# Nanobody swaps against a DUF6292 domain protein

Target, a DUF6292 domain-containing protein from Pseudonocardiaceae: MPVRHPHTRDAVWGHLAEVTEALGVGLESCTVDHDSPISAYVALDERLPTHPERDVALLWDEIHGWAVAIETHSGEDLIVLRYLGGETATPRPAQVARFVTAVREDDHSVGQLTPPDFGVLPALNE

Starting nanobody (VHH): QVQLVESGGGLVQVGGSLRLSCVVSGSTFSSSWIGWYRQAPGKRREMVADIRHGDDILYAGSVKGRFTISRDNAKKTSYLQMNNVKPEDTGVYYCRLYSGGGYWGQGTQVTVSS

Modelled complex:
């Protein structure tokens, strides 16, 4: 029965706040689920040229890190277009912003199609 | 003990369909993400689909519109319906329960033939 350390939840929120600031979106565009695995959804108000009729979301979770996805017809399902990848689930906010720009521009030199697996931090009291 | 058992793999023709099942025991199934991954020969394991909290569903772009993930909480079972299969769908399919550090099944082989 893993339990997340309170500082881990604060660190995730802090990271999301920095990323959303770098992207120019407000925290009102974010939904965070603090249950394990910790995850977040960021609604973006921009469309991709490759999918102009679909809403765009930026996704984060502690296992796979950041991803850009499009929403289907009702927003019930998401299709991941690309994962940021890299060495950590919490990269610098500028890296996330650059990644979003690369996806927007259909620049495939940033990110990857396969999800990374950063794992879940061991529970403190398992 | 948490255990995951995949079944339903086998040989399927291009354009055909196959339904995979993953039975989970030893866990509070309904409170966890459940997902499907696959590993093709010579490739890295990749996520195919997840059911997350609130029954939010995430698909890999390569399978959207062809695969459907679902779960039956009463049976502690996840399903992956594979339609219109392609040769690139060949591989070992694993389910993953994201409880704790994550649990994996042993996998079930899917082979798509022409």
């Amino acid at each position: 029965m893993p339990v997340r350390h309170p500082h881990t939840r604060d660190a995730v929120w802090g990271h999301l706040a920095e990323v959303t600031e770098a992207l120019g979106v407000g925290l009102e565009s974010c939904t965070v689920d603090h249950d394990s695995p910790i995850s977040a959804y960021v609604a973006l108000d921009e469309r991709l040229p490759t999918h102009p009729e679909r809403d765009v979301a930026l996704l984060w979770d502690e296992i796979h890190g950041w991803a850009v996805a499009i929403e289907t017809h009702s927003g019930e399902d998401l299709i991941v277009l690309r994962y940021l990848g890299g060495e950590t689930a919490t990269p610098r906010p500028a890296q996330v912003a650059r990644f979003v720009t690369a996806v927007r521009e259909d620049d495939h030199s940033v990110g990857q199609l396969t999800p990374p697996d950063f794992g879940v931090l061991p529970a403190l009291n398992e | 003990q948490v255990q995951l058992v995949e079944s339903g793999g086998g040989l399927v023709q291009v354009g055909g369909s196959l339904r995979l099942s993953c039975v989970v025991s030893g866990s509070t199934f309904s409170s966890s993400w459940i997902g499907w991954y696959r590993q093709a020969p010579g490739k890295r394991r990749e996520m195919v689909a997840d059911i997350r909290h609130g029954d939010d569903i995430l698909y890999a772009g390569s399978v959207k519109g062809r695969f459907t993930i679902s779960r039956d909480n009463a049976k502690k079972t996840s399903y992956l319906q594979m339609n219109n299969v392609k040769p690139e769908d060949t591989g070992v399919y694993y389910c993953r329960l994201y409880s704790g550090g994550g649990y994996w099944g042993q996998g079930t082989q899917v082979t798509v033939s022409s």

The site combines target strands and loops. It offers acidic residues (Asp33, Asp35, Asp61, Asp117), a hydrophobic patch (Leu59, Leu78, Ile79, Val80) and a surface formed by Pro37, Ile63 and His64. The nanobody meets it with all three CDRs and some framework residues.

All structures and binding outcomes here are computed, not measured. Numbering is sequential along each chain, with no antibody scheme. Each mutant is made from and compared with the reference, the best design so far.

## 1. D56I

Binder Asp56, in CDR2, only grazes target Glu76. With Ile here, predicted affinity increases, and the mutant becomes the reference. Ile56 brushes target Leu78, and binder Tyr59 gains packing on Ile79. Removing a negative charge beside an acidic residue probably helps.

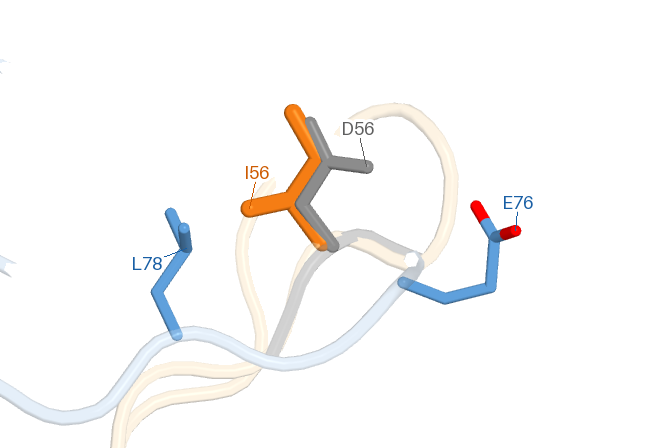
D56I beside target Glu76 and Leu78, with the old side chain gray, the new one orange and target residues blue. Throughout, dashed lines are the polar contacts of just the one model drawn; the text goes by what most predictions agree on, which may be fewer bonds.

## 2. L58P

Binder Leu58, in CDR2, rests against target Leu59, Leu78 and Val80. The modelled interaction gets much weaker. Pro58 reaches only Leu59, and binder Tyr59 loses its packing on Ile79. Proline likely covers too little of the patch and may distort the strand.

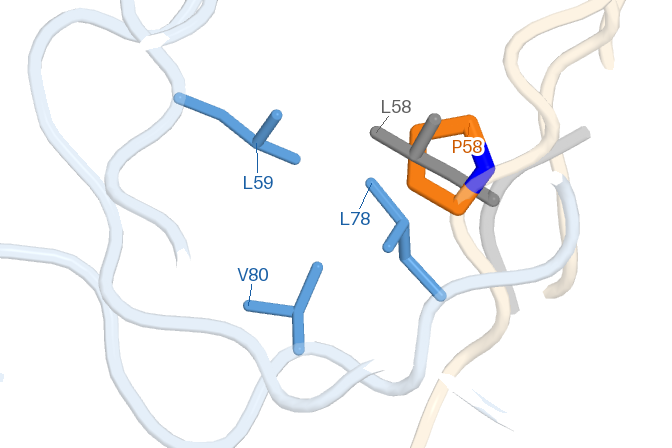
L58P with target Leu59, Leu78 and Val80.

## 3. H53R and I57K

In the binder's CDR2, His53 hydrogen-bonds to target Asp33 and lies against it and Asp35. Ile57 touches target Asp77 and pairs with the Leu78 backbone. Predicted affinity increases, making this mutant the new reference.

Arg53 forms a salt bridge with Asp33 and still touches Asp35. Lys57 keeps only the backbone bond, while binder Tyr98 gains a hydrogen bond to target His64. Positive charge plausibly suits this acidic surface, though neither swap can be credited alone.

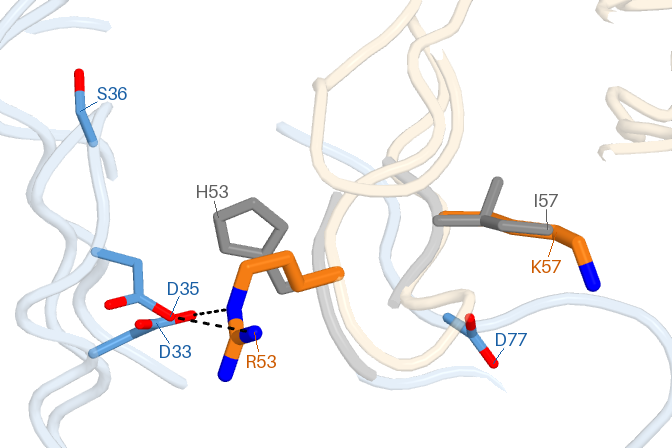
H53R and I57K near target Asp33, Asp35, Ser36 and Asp77.

## 4. R53Y and Y98H

Binder Arg53 pairs with target Asp33, while Tyr98, in CDR3, leans on Ile63 and hydrogen-bonds to His64. Predicted affinity decreases sharply. The complex cannot be placed reliably, so new contacts are unknown. Losing the charge, shrinking the ring or both could be responsible.

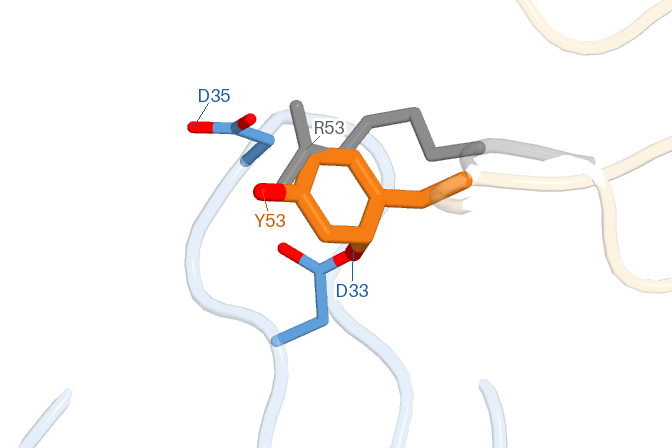
R53Y with target Asp33 and Asp35.

## 5. K57L and Y59V

Binder Lys57 and Tyr59 both make backbone hydrogen bonds to target Leu78. Tyr59, also in CDR2, adds one to Val80 and rests on Ile79. The modelled interaction gets far weaker, and no dependable binding geometry emerges. The side chains may support this strand pairing, but their effects cannot be separated.

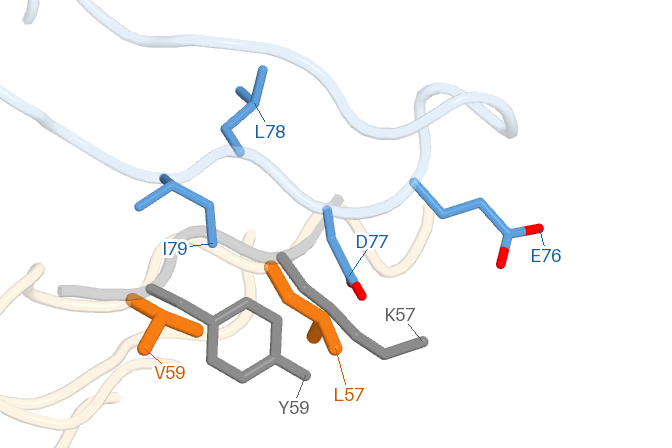
K57L and Y59V beside target Glu76, Asp77, Leu78 and Ile79.

## 6. S99N

Binder Ser99, in CDR3, has no lasting contact with the target. Predicted affinity is essentially unchanged, and the reference keeps serine. Asn99 makes no lasting contact either, which likely explains the indifference.

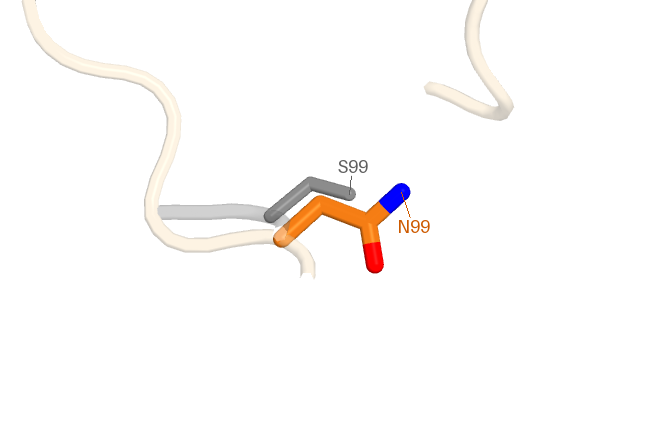
S99N, with no target residue near enough to draw.

## 7. I56H and R96H

Binder Ile56 skims target Leu78, and Arg96, in CDR3, forms a salt bridge with Asp117. The pair brings a large decrease in predicted affinity. His56 grazes Glu76, His96 holds no steady contact, the nanobody shifts, and its Tyr98 loses the bond to His64. The missing salt bridge is a plausible cause, though it is not isolated.

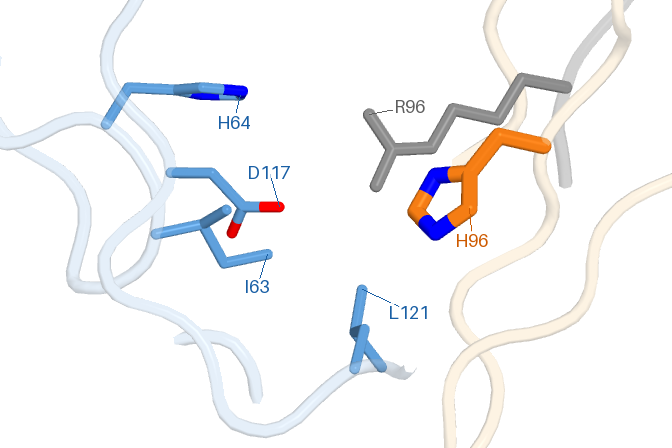
R96H with target Ile63, His64, Asp117 and Leu121.

## 8. W33Y and R52K

Binder Trp33, in CDR1, covers target Pro37, Ser39 and Asp61, and Arg52, in CDR2, makes a salt bridge to Asp61. The modelled interaction gets much weaker. Lys52 keeps the bridge, while Tyr33 touches Pro37 and hydrogen-bonds to Asp61 but misses Ser39. The broader indole and guanidinium groups may fit better, with their shares unknown.

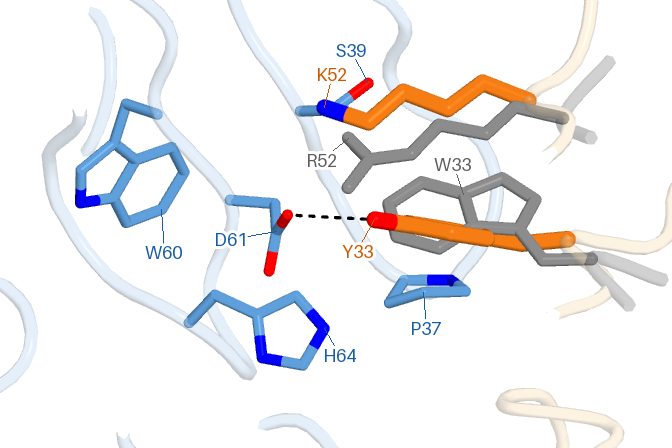
W33Y and R52K with target Pro37, Ser39, Trp60, Asp61 and His64.

## 9. D55E and Y98W

Binder Asp55, in CDR2, has no stable contact, while Tyr98 engages target Ile63 and His64. Predicted affinity decreases greatly. Glu55 grazes Glu76. Trp98 hydrogen-bonds to Ser36 and lies against Pro37, Ile63 and Val120, and binder Trp33 now reaches Ile63. Despite the added packing, the lost His64 bond or the approach of two acids may be costly.

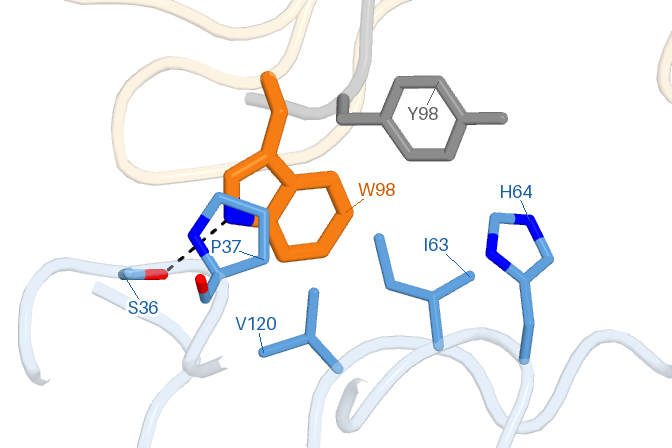
Y98W among target Ser36, Pro37, Ile63, His64 and Val120.

## 10. Y59D

Binder Tyr59 pairs with the backbone of target Leu78 and Val80 and rests on Ile79. With aspartate, the modelled interaction is far weaker. The backbone bonds survive, but neither Asp59 nor binder Lys64 packs on Ile79, and the Tyr98 bond to target His64 disappears. A short, charged side chain probably suits this hydrophobic spot poorly.

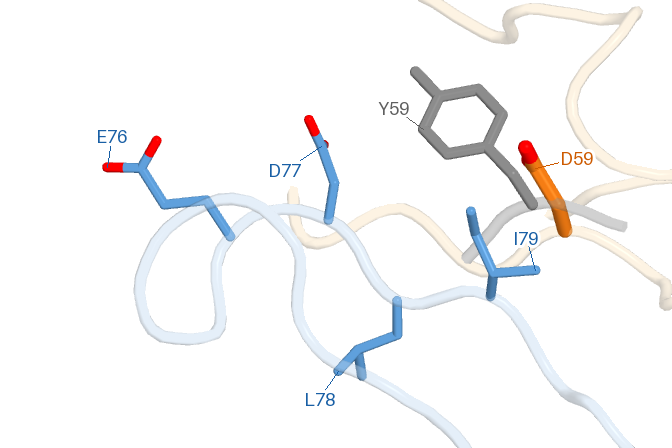
Y59D beside target Glu76, Asp77, Leu78 and Ile79.

## 11. W33F

Binder Trp33 spans target Pro37, Ser39 and Asp61. On this swap, predicted affinity decreases. Phe33 retains Pro37 and Asp61 but misses Ser39, as Tyr33 does, suggesting that a single ring is too small.

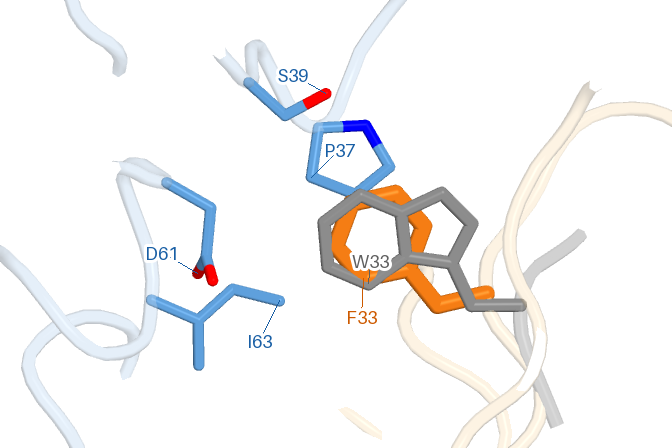
W33F with target Pro37, Ser39, Asp61 and Ile63.

## 12. Y59I

Binder Tyr59 lays its ring on target Ile79, beside its backbone bonds to Leu78 and Val80. The modelled interaction gets weaker, though less so than with aspartate. Ile59 keeps all these contacts, but binder Tyr98 loses its bond to His64. Hydrophobic character seems to replace only part of what the ring provides.

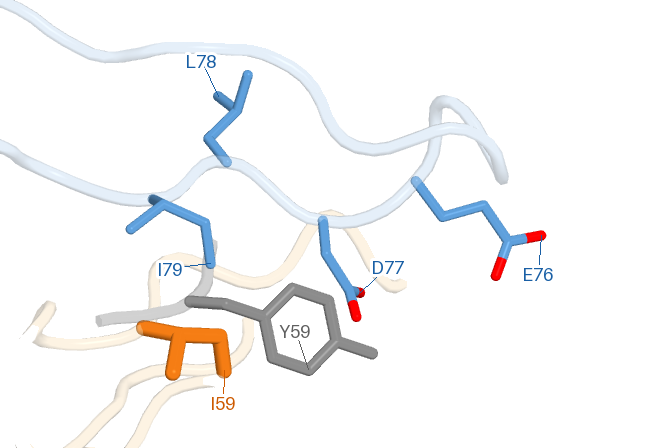
Y59I beside target Glu76, Asp77, Leu78 and Ile79.

## 13. I56F and L58Y

Binder Ile56 lightly touches target Leu78, and Leu58 sits on Leu59, Leu78 and Val80. Together the swaps decrease predicted affinity. Phe56 lies against Glu76 and Tyr58 keeps leucine's partners, so the contacts do not explain the loss.

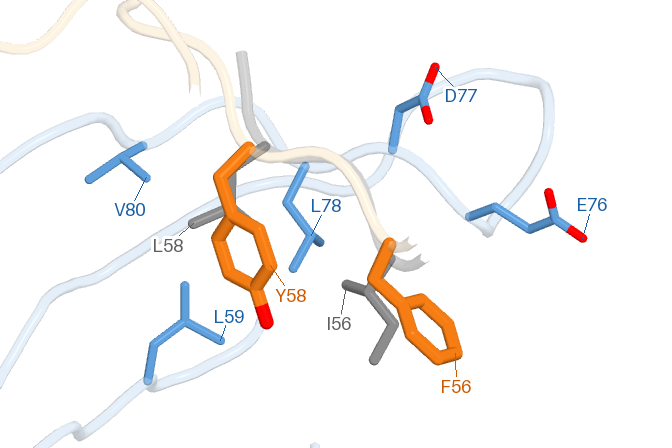
I56F and L58Y with target Leu59, Glu76, Asp77, Leu78 and Val80.

## 14. L58G

Binder Leu58 fills the space against target Leu59, Leu78 and Val80. The result is a much weaker modelled interaction. Gly58 hardly reaches Leu78, and binder Tyr98 loses its bond to His64. As with proline, leaving the hydrophobic patch uncovered is the likely cost.

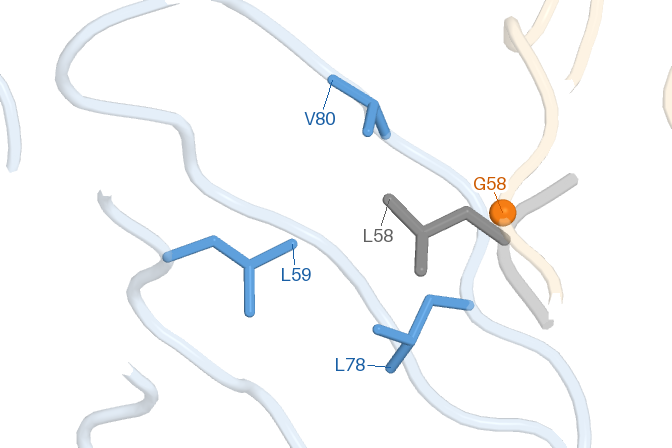
L58G with target Leu59, Leu78 and Val80.

## 15. K57Y

Binder Lys57 contacts the target through its backbone bond to Leu78. Predicted affinity decreases. Tyr57 keeps that bond, adds a backbone bond to Glu76 and rests on Asp77, while binder Tyr98 loses its bond to His64. Lysine's charge may help near these acids even without a salt bridge.

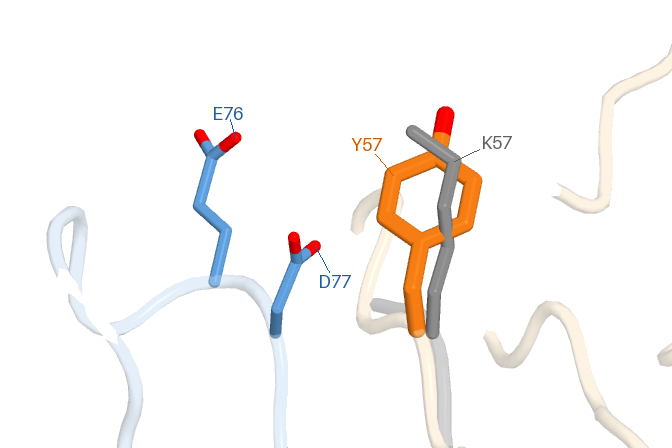
K57Y near target Glu76 and Asp77.

## 16. Y98G

Binder Tyr98 lies on target Ile63 and hydrogen-bonds to His64. The modelled interaction gets far weaker. Gly98 only skims Pro37 and Ile63, so the loss probably reflects the missing ring and hydroxyl.

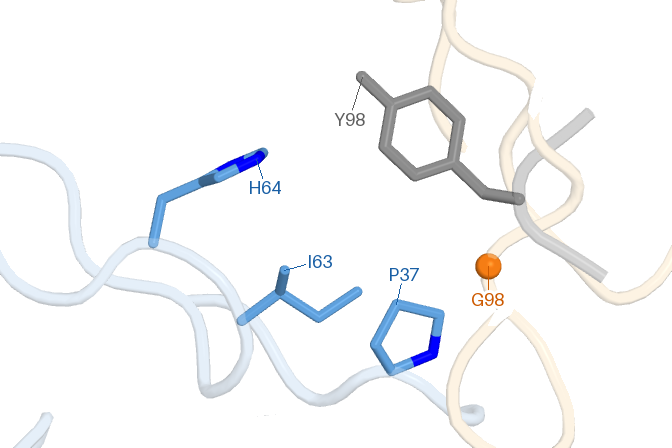
Y98G with target Pro37, Ile63 and His64.

## 17. K57H

Binder Lys57 pairs with the target's Leu78 backbone, close to Glu76 and Asp77. With histidine, predicted affinity decreases. Like tyrosine, His57 adds a backbone bond to Glu76 while binder Tyr98 loses its bond to His64. A mostly neutral ring again seems a poorer match than a flexible cation.

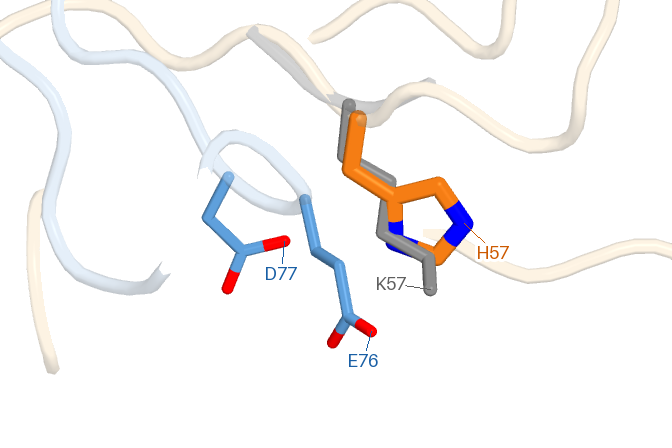
K57H near target Glu76 and Asp77.

## What this target wants

The best design is mutant 3, carrying H53R, D56I and I57K, with a confidently modelled interface and far higher predicted affinity than the start.

Final nanobody: QVQLVESGGGLVQVGGSLRLSCVVSGSTFSSSWIGWYRQAPGKRREMVADIRRGDIKLYAGSVKGRFTISRDNAKKTSYLQMNNVKPEDTGVYYCRLYSGGGYWGQGTQVTVSS

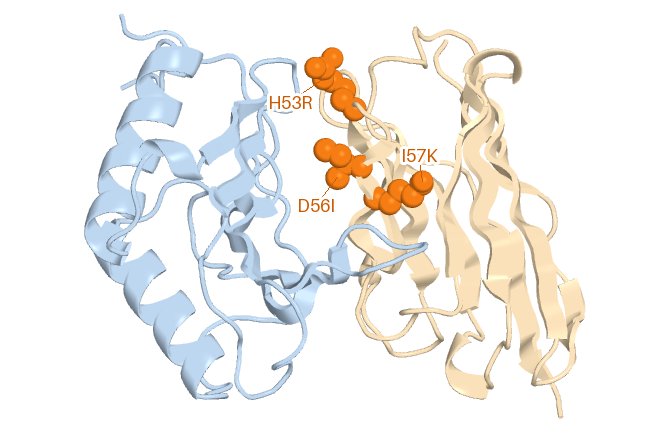
The final complex, with the target pale blue, the binder pale orange and the side chains that differ from the start as orange spheres.

The predictions favor a CDR2 that pairs with the backbone of target Leu78 and Val80 and covers the adjoining hydrophobic patch, using leucine at binder position 58 and tyrosine at 59. They favor Trp33 over target Pro37, Ser39 and Asp61, and Tyr98 against target Ile63 and His64.

Around the target's acids, the favored design is positively charged. Binder Arg52, Arg53 and Arg96 pair with Asp61, Asp33 and Asp117 respectively, although these positions are only ever changed alongside another. Lysine is preferred to tyrosine or histidine at 57, and isoleucine to aspartate at 56. Position 99 tolerates asparagine.

The modelled results argue against proline or glycine at 58, aspartate or isoleucine at 59, a smaller ring at 33 and glycine at 98. Extra contacts alone are a poor guide, since several mutants gain them and still lose predicted affinity.